Target sequence, from a bacterial multi-ubiquitin domain-containing protein: MSNEKSNRPELFIDNERYDWDKDTITGSELRELGSLPDDVEIYWKEPGNPDFPVENDTVVNLTQHPGPDRFSTQSVGSQAGA

Starting antibody Fv: VH: QVQLVQSGAEVKKPGASVKVSCKASGYTFDDSAMHWVRQAPGQGLEWMGFIILSNGDTKYAQNFQDRVTMTRDTSISTAYMELSRLRSDDTAVYYCARQGVIPVNGGMDYWGQGTTVTVSS VL: DIVMSQSPSSLSASVGDRVTITCKSSQSLSQTPNWDRLVAWYQQKPGKSPKLLIYWVSNLESGVPDRFSGSGSGTDFTLTISSLQPEDFATYYCQQSVGSSTFGQGTKLEIK

Residues are numbered sequentially along each chain, not by an antibody scheme. All structures and binding effects here are computed predictions, with no experiments behind them.

The site combines acidic target residues (Glu29, Glu32, Glu41, Glu55, Asp57) with nonpolar ones (Trp44, Phe52, Pro53, Val59, Val60). Heavy-chain CDR-H1 and CDR-H2 meet target Thr24, Asp57 and the helix bearing Ser28 and Glu29. CDR-H3 runs along the target strand from Val59 to Asn61, while the light chain covers the target loop from Pro50 to Glu55.

## Heavy-chain G106N

G106N is likely, relative to the starting design, to be highly beneficial for binding. Glycine makes no lasting target contact, whereas asparagine rests against target Phe52, probably filling empty space. Heavy-chain Gln99 also gains contact with target Asp57. The mutation is carried forward.

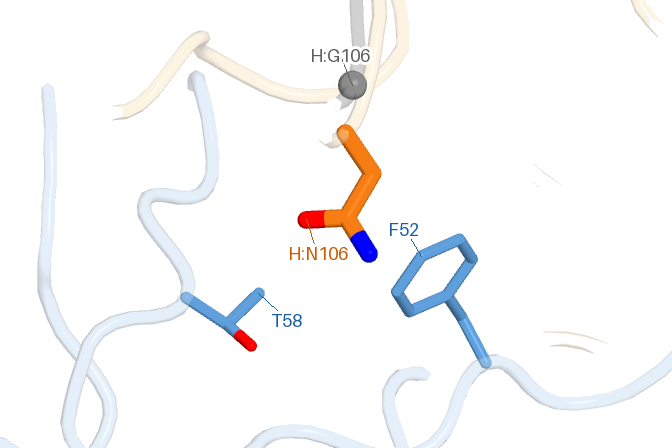
Heavy-chain G106N near target Phe52 and Thr58, with the old residue gray, the new one orange and target residues blue. Only one of the repeated predictions is pictured each time, with dashes for its possible hydrogen bonds; the description keeps to bonds found in a majority of the models.

## Heavy-chain D31N

The binder with D31N is predicted to match the best design so far. Both residues touch and hydrogen-bond to target Thr24, and asparagine adds a backbone hydrogen bond, so the charge appears dispensable. Heavy-chain Asp31 stays.

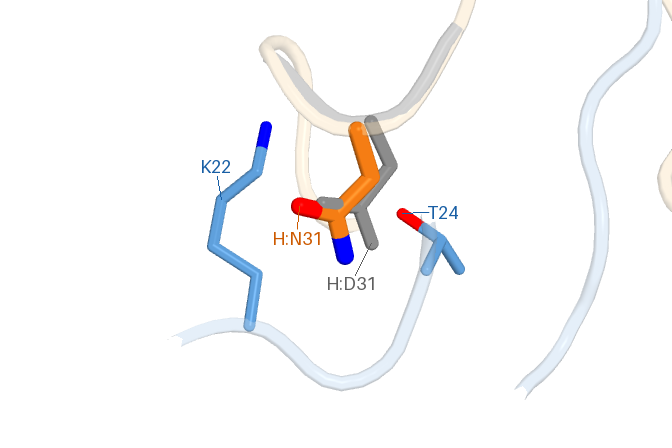
Heavy-chain D31N with target Lys22 and Thr24.

## Heavy-chain I102F

Swap in I102F and the modelled binder ends up weaker. Isoleucine nestles among target Trp44, Phe52, Thr58 and Val60, pairing its backbone with those of Val59 and Asn61. Phenylalanine keeps the backbone bonds and aromatic neighbours but loses Thr58 and Val60, suggesting that a rigid ring fits less well. It is not kept.

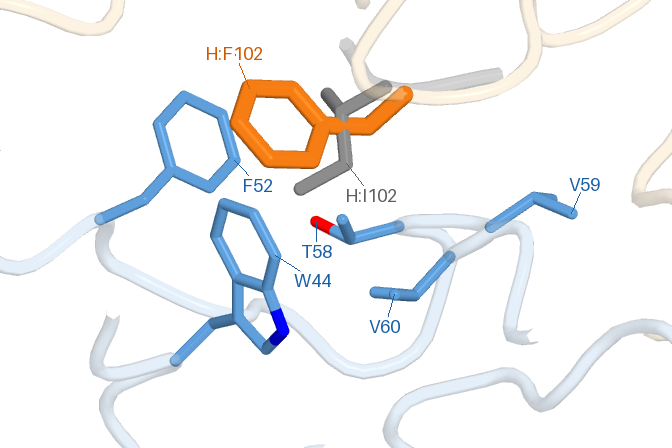
Heavy-chain I102F with target Trp44, Phe52, Thr58, Val59 and Val60.

## Heavy-chain G100D

The G100D mutant's predicted affinity falls sharply. Glycine only grazes target Val59, and the mutant cannot be placed reliably on the target. Crowding, added charge or an altered loop shape could be responsible. Glycine stays.

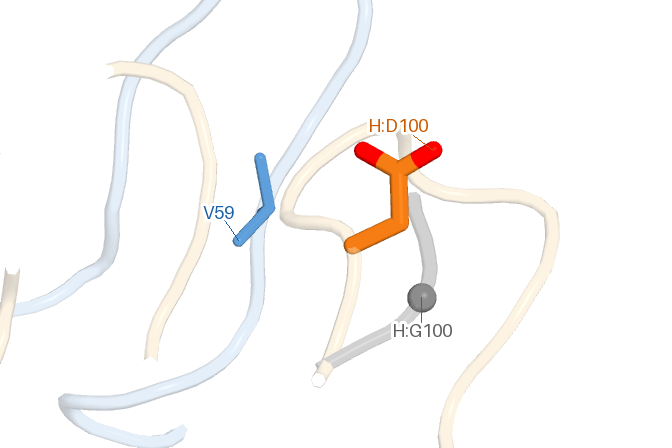
Heavy-chain G100D laid onto the earlier design's pose, beside target Val59.

## Heavy-chain I52L

Given I52L, the mutant is expected to fall far short of the best design so far. Isoleucine lies against target Thr26, Ser28 and Asp57; leucine reaches only Asp57. Hydrogen bonds also disappear from heavy-chain Asp30 to target Lys22, and from heavy-chain Asn55 to target Ser28 and Glu32. Isoleucine, which is retained, branches closer to the backbone and may seat this whole region better.

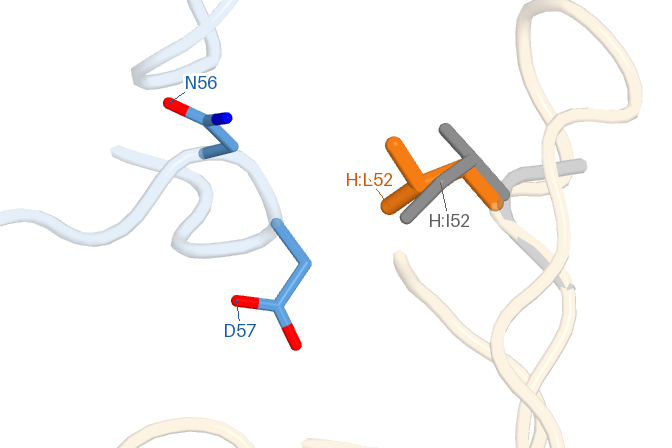
Heavy-chain I52L with target Asn56 and Asp57, the old binder laid onto the new pose.

## Heavy-chain I102L

The predicted effect of I102L on affinity is beneficial. Leucine gives up isoleucine's contact with target Thr58 but keeps Trp44, Phe52, Val60 and the backbone pairing. Phenylalanine loses Val60, so reaching that residue with an aliphatic side chain may matter. Elsewhere, light-chain Trp35 gains a hydrogen bond to target Tyr43 and packing against Tyr43 and Glu55, while light-chain Leu38 leaves Glu55. The mutation is carried forward.

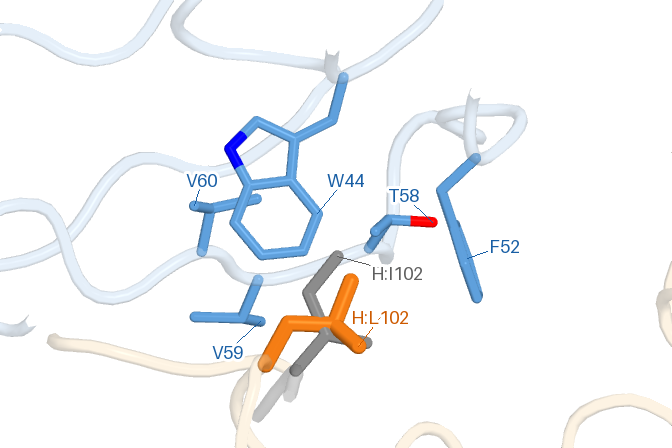
Heavy-chain I102L with target Trp44, Phe52, Thr58, Val59 and Val60.

## Heavy-chain N55D

N55D is likely to be detrimental to binding, relative to the best design so far. Asparagine hydrogen-bonds to target Ser28 and Glu32. Aspartate loses those bonds and puts a negative charge beside Glu32, which probably repels it. The light-chain contact changes seen with I102L also reverse. Asparagine stays.

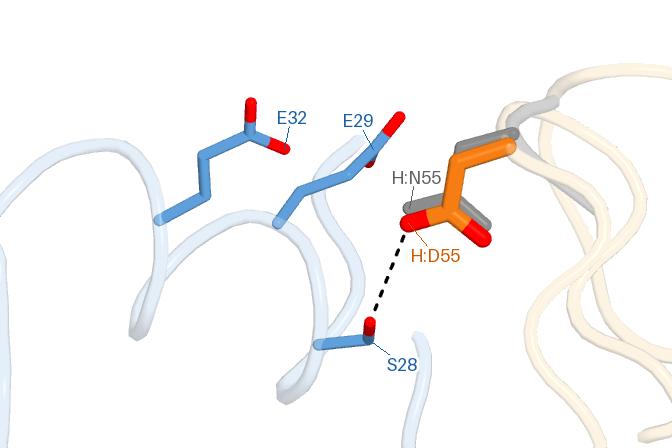
Heavy-chain N55D with target Ser28, Glu29 and Glu32.

## Light-chain W35R

The binder with W35R is predicted to outbind the best design so far. Tryptophan lies against target Glu41, Tyr43, Pro53 and Glu55 and hydrogen-bonds to Tyr43. Arginine still touches Glu41 and Pro53, and forms salt bridges with Glu41 and Glu55. Matching these charges apparently outweighs losing Tyr43.

Heavy-chain Pro103 also picks up target Trp44, light-chain Leu38 regains target Glu55, and light-chain Asn34 slips off target Pro53. The mutation is carried forward.

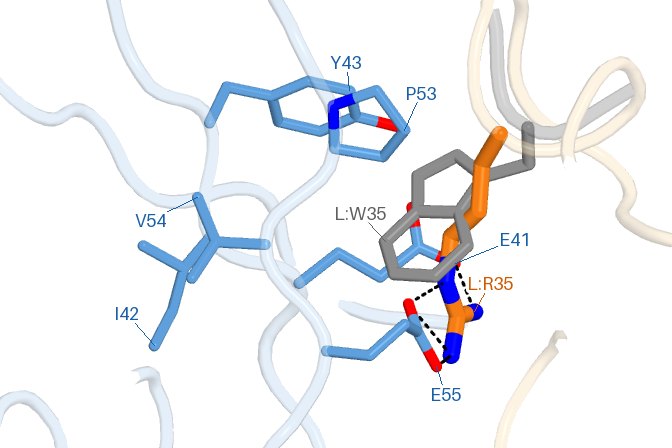
Light-chain W35R with target Glu41, Tyr43, Pro53 and Glu55.

## Light-chain V98N

Swap in V98N and predicted binding weakens. Both residues merely brush target Glu55, so local contacts do not explain the result, although heavy-chain Pro103 loses touch with target Trp44. Valine stays.

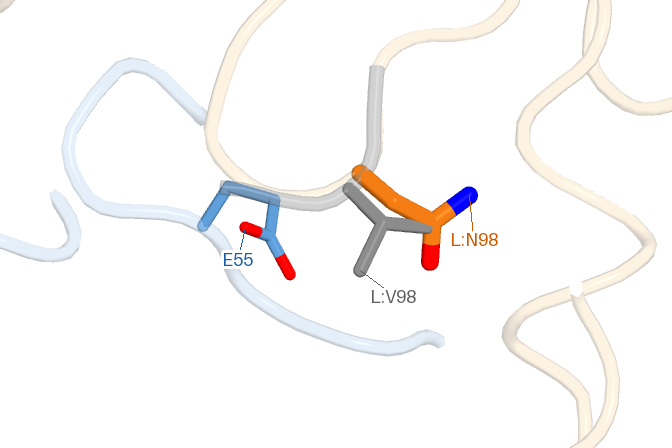
Light-chain V98N with target Glu55.

## Light-chain W56K

The W56K mutant's computed affinity drops steeply. Tryptophan spreads across target Pro50, Phe52 and Pro53, while the lysine mutant has no dependable binding geometry. A slim, charged side chain probably cannot replace a broad ring on this nonpolar patch. Tryptophan is retained.

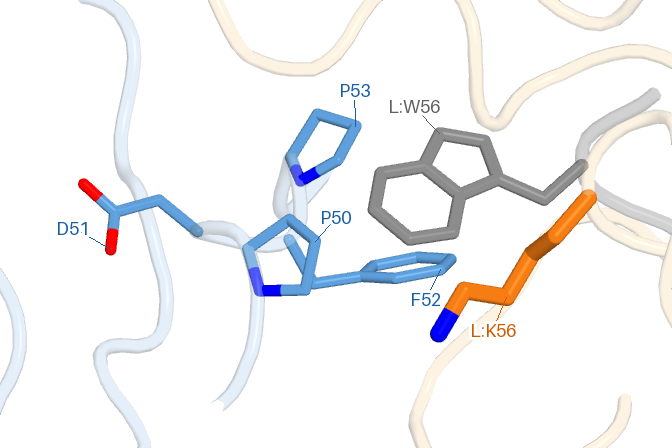
Light-chain W56K laid onto the earlier design's pose, beside target Pro50, Asp51, Phe52 and Pro53.

## Heavy-chain N106F

Given N106F, the mutant is expected to bind far less well than the best design so far. Asparagine contacts target Phe52, but phenylalanine settles against target Thr58 instead. Since glycine also fares poorly, this space seems to suit a modest, perhaps polar, side chain. Asparagine stays.

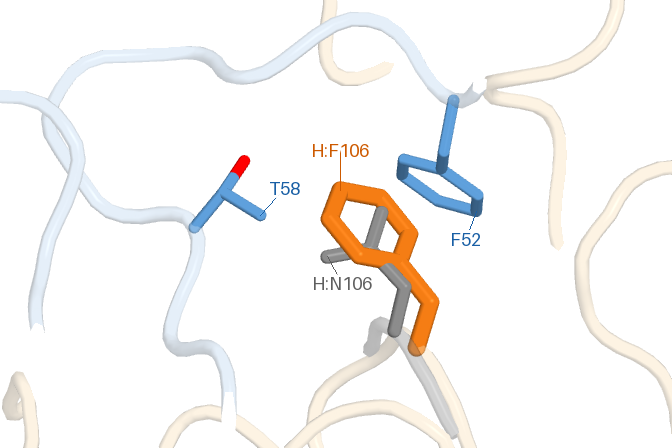
Heavy-chain N106F with target Phe52 and Thr58.

## Heavy-chain D31S

No effect on affinity is expected from D31S. Serine loses aspartate's side-chain hydrogen bond to target Thr24 but preserves the packing and backbone bond. As with asparagine, another small polar residue seems sufficient. Aspartate remains.

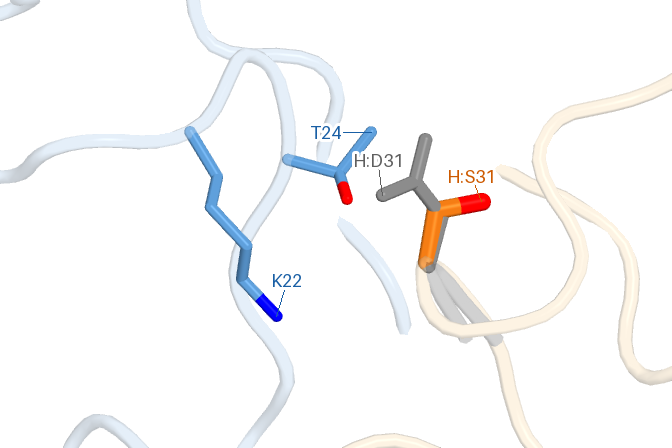
Heavy-chain D31S with target Lys22 and Thr24.

## Heavy-chain S54D

S54D is likely to be very detrimental to binding, relative to the best design so far. Serine hydrogen-bonds to target Glu29. The mutant yields no trustworthy complex, but replacing a hydroxyl donor with a carboxylate plausibly turns attraction into repulsion. Serine stays.

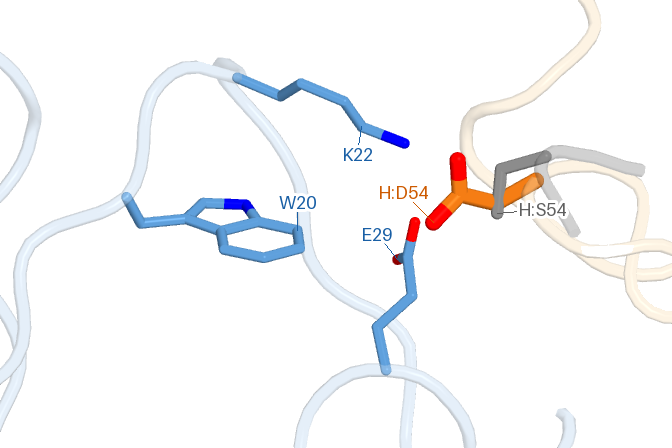
Heavy-chain S54D laid onto the earlier design's pose, beside target Trp20, Lys22 and Glu29.

## Light-chain S97Y

The binder with S97Y roughly matches the best design so far in predicted binding. Either residue only skims target Glu55, so the ring seems to find nothing new to hold. Light-chain Leu38 loses contact with target Phe52 at no evident cost. The mutation is not kept.

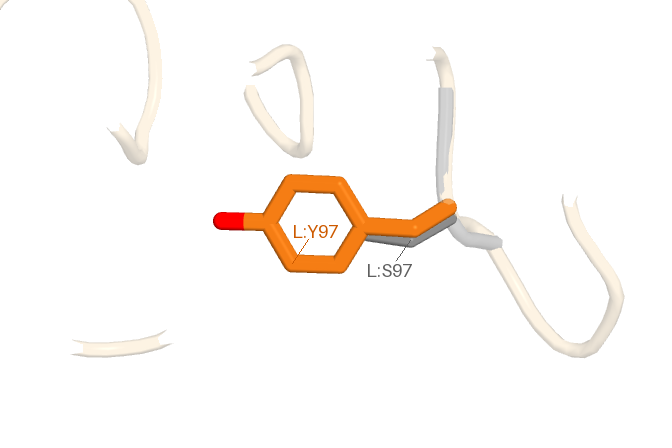
Light-chain S97Y, with no target residue near enough to draw.

## Heavy-chain A33M

Swap in A33M and the modelled binder ends up much weaker. Alanine's methyl group sits against target Asp57, which heavy-chain His35, Phe50 and Ile52 also contact. The mutant's placement is uncertain, but methionine probably overfills this crowded spot. Alanine stays.

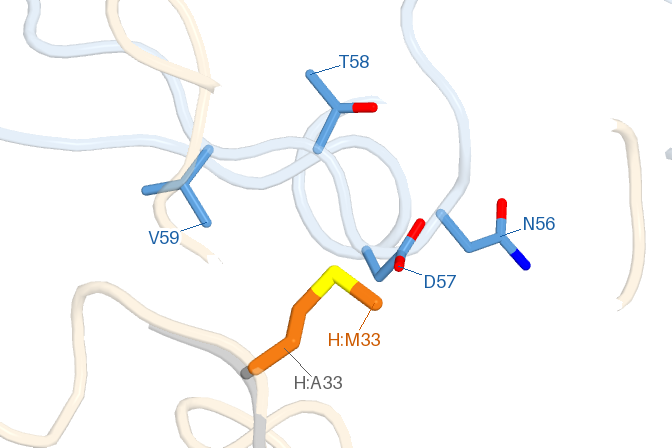
Heavy-chain A33M laid onto the earlier design's pose, beside target Asn56, Asp57, Thr58 and Val59.

## Light-chain N34L

The N34L mutant's predicted affinity decreases. Asparagine hydrogen-bonds to the backbone of target Asp51; leucine instead leans on target Pro50, Asp51 and Pro53. Light-chain Thr32 also loses its hydrogen bond to target Tyr43. The extra packing apparently does not repay the lost bonds, and asparagine is retained.

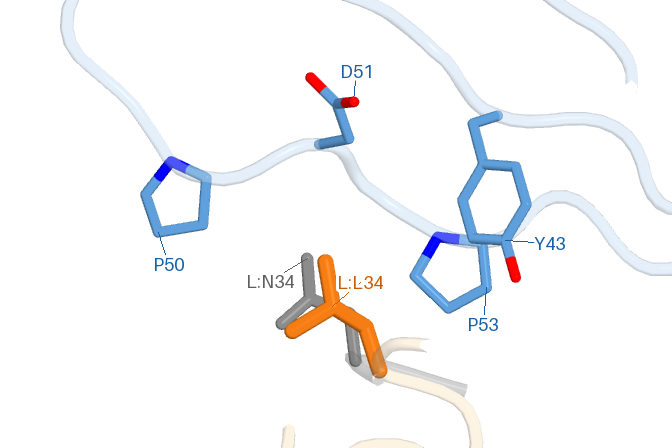
Light-chain N34L with target Tyr43, Pro50, Asp51 and Pro53.

## Heavy-chain D30Y

Given D30Y, the mutant is expected to equal the best design so far in binding. Aspartate now hardly reaches target Lys22, whereas tyrosine lies against it and makes a backbone hydrogen bond. The contacts do not explain why this brings no gain. Aspartate stays.

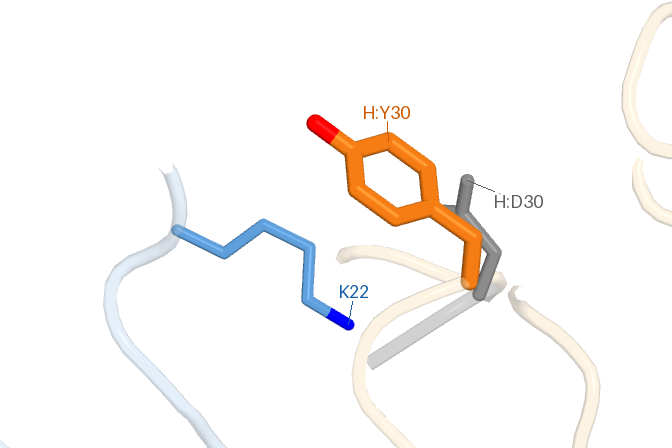
Heavy-chain D30Y with target Lys22.

## Heavy-chain G100F

The predicted effect of G100F on affinity is strongly detrimental. Glycine makes only glancing contact with target Val59, and no reliable arrangement emerges with phenylalanine. Because acidic and aromatic replacements both fare badly, the loop probably needs glycine's small size or backbone freedom. Glycine is retained.

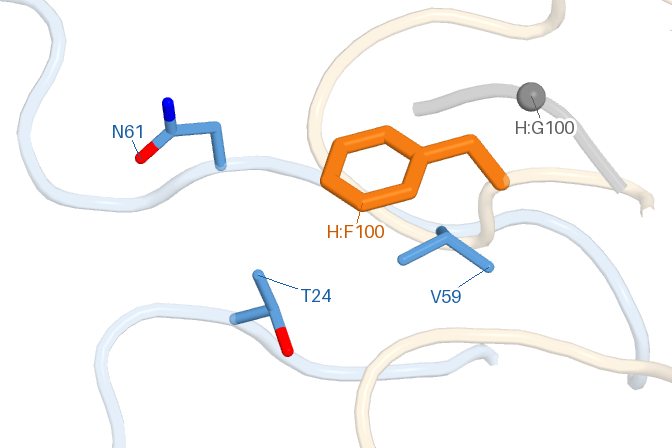
Heavy-chain G100F laid onto the earlier design's pose, beside target Thr24, Val59 and Asn61.

## Final design

The best design overall carries heavy-chain G106N and I102L with light-chain W35R, and is predicted to bind far better than the start.

Final sequence: VH: QVQLVQSGAEVKKPGASVKVSCKASGYTFDDSAMHWVRQAPGQGLEWMGFIILSNGDTKYAQNFQDRVTMTRDTSISTAYMELSRLRSDDTAVYYCARQGVLPVNNGMDYWGQGTTVTVSS VL: DIVMSQSPSSLSASVGDRVTITCKSSQSLSQTPNRDRLVAWYQQKPGKSPKLLIYWVSNLESGVPDRFSGSGSGTDFTLTISSLQPEDFATYYCQQSVGSSTFGQGTKLEIK

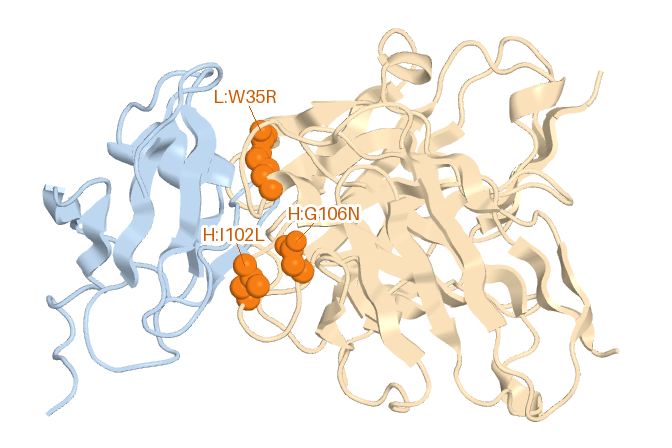
The final complex, with the target pale blue, the binder pale orange and side chains that differ from the start as orange spheres.

## What the target wants

On the target's nonpolar surface, the predictions favor a close fit: heavy-chain Leu102 among target Trp44, Phe52 and Val60, its backbone paired with the target strand; heavy-chain Asn106 against target Phe52; and light-chain Trp56 across target Pro50, Phe52 and Pro53.

Near the acidic residues, they favor positive charge or hydrogen-bond donors. Light-chain Arg35 bridges target Glu41 and Glu55, light-chain Asn34 bonds to the backbone of target Asp51, and heavy-chain Ser54 and Asn55 face the helix. Around target Asp57, they favor small heavy-chain Ala33 and beta-branched Ile52.

Heavy-chain positions 30 and 31 and light-chain position 97 tolerate the mutations tried without benefiting. The predictions argue against negative charge at heavy-chain positions 54 and 55, extra bulk at heavy-chain positions 33, 102 and 106, replacing heavy-chain Gly100, and asparagine in place of light-chain Val98.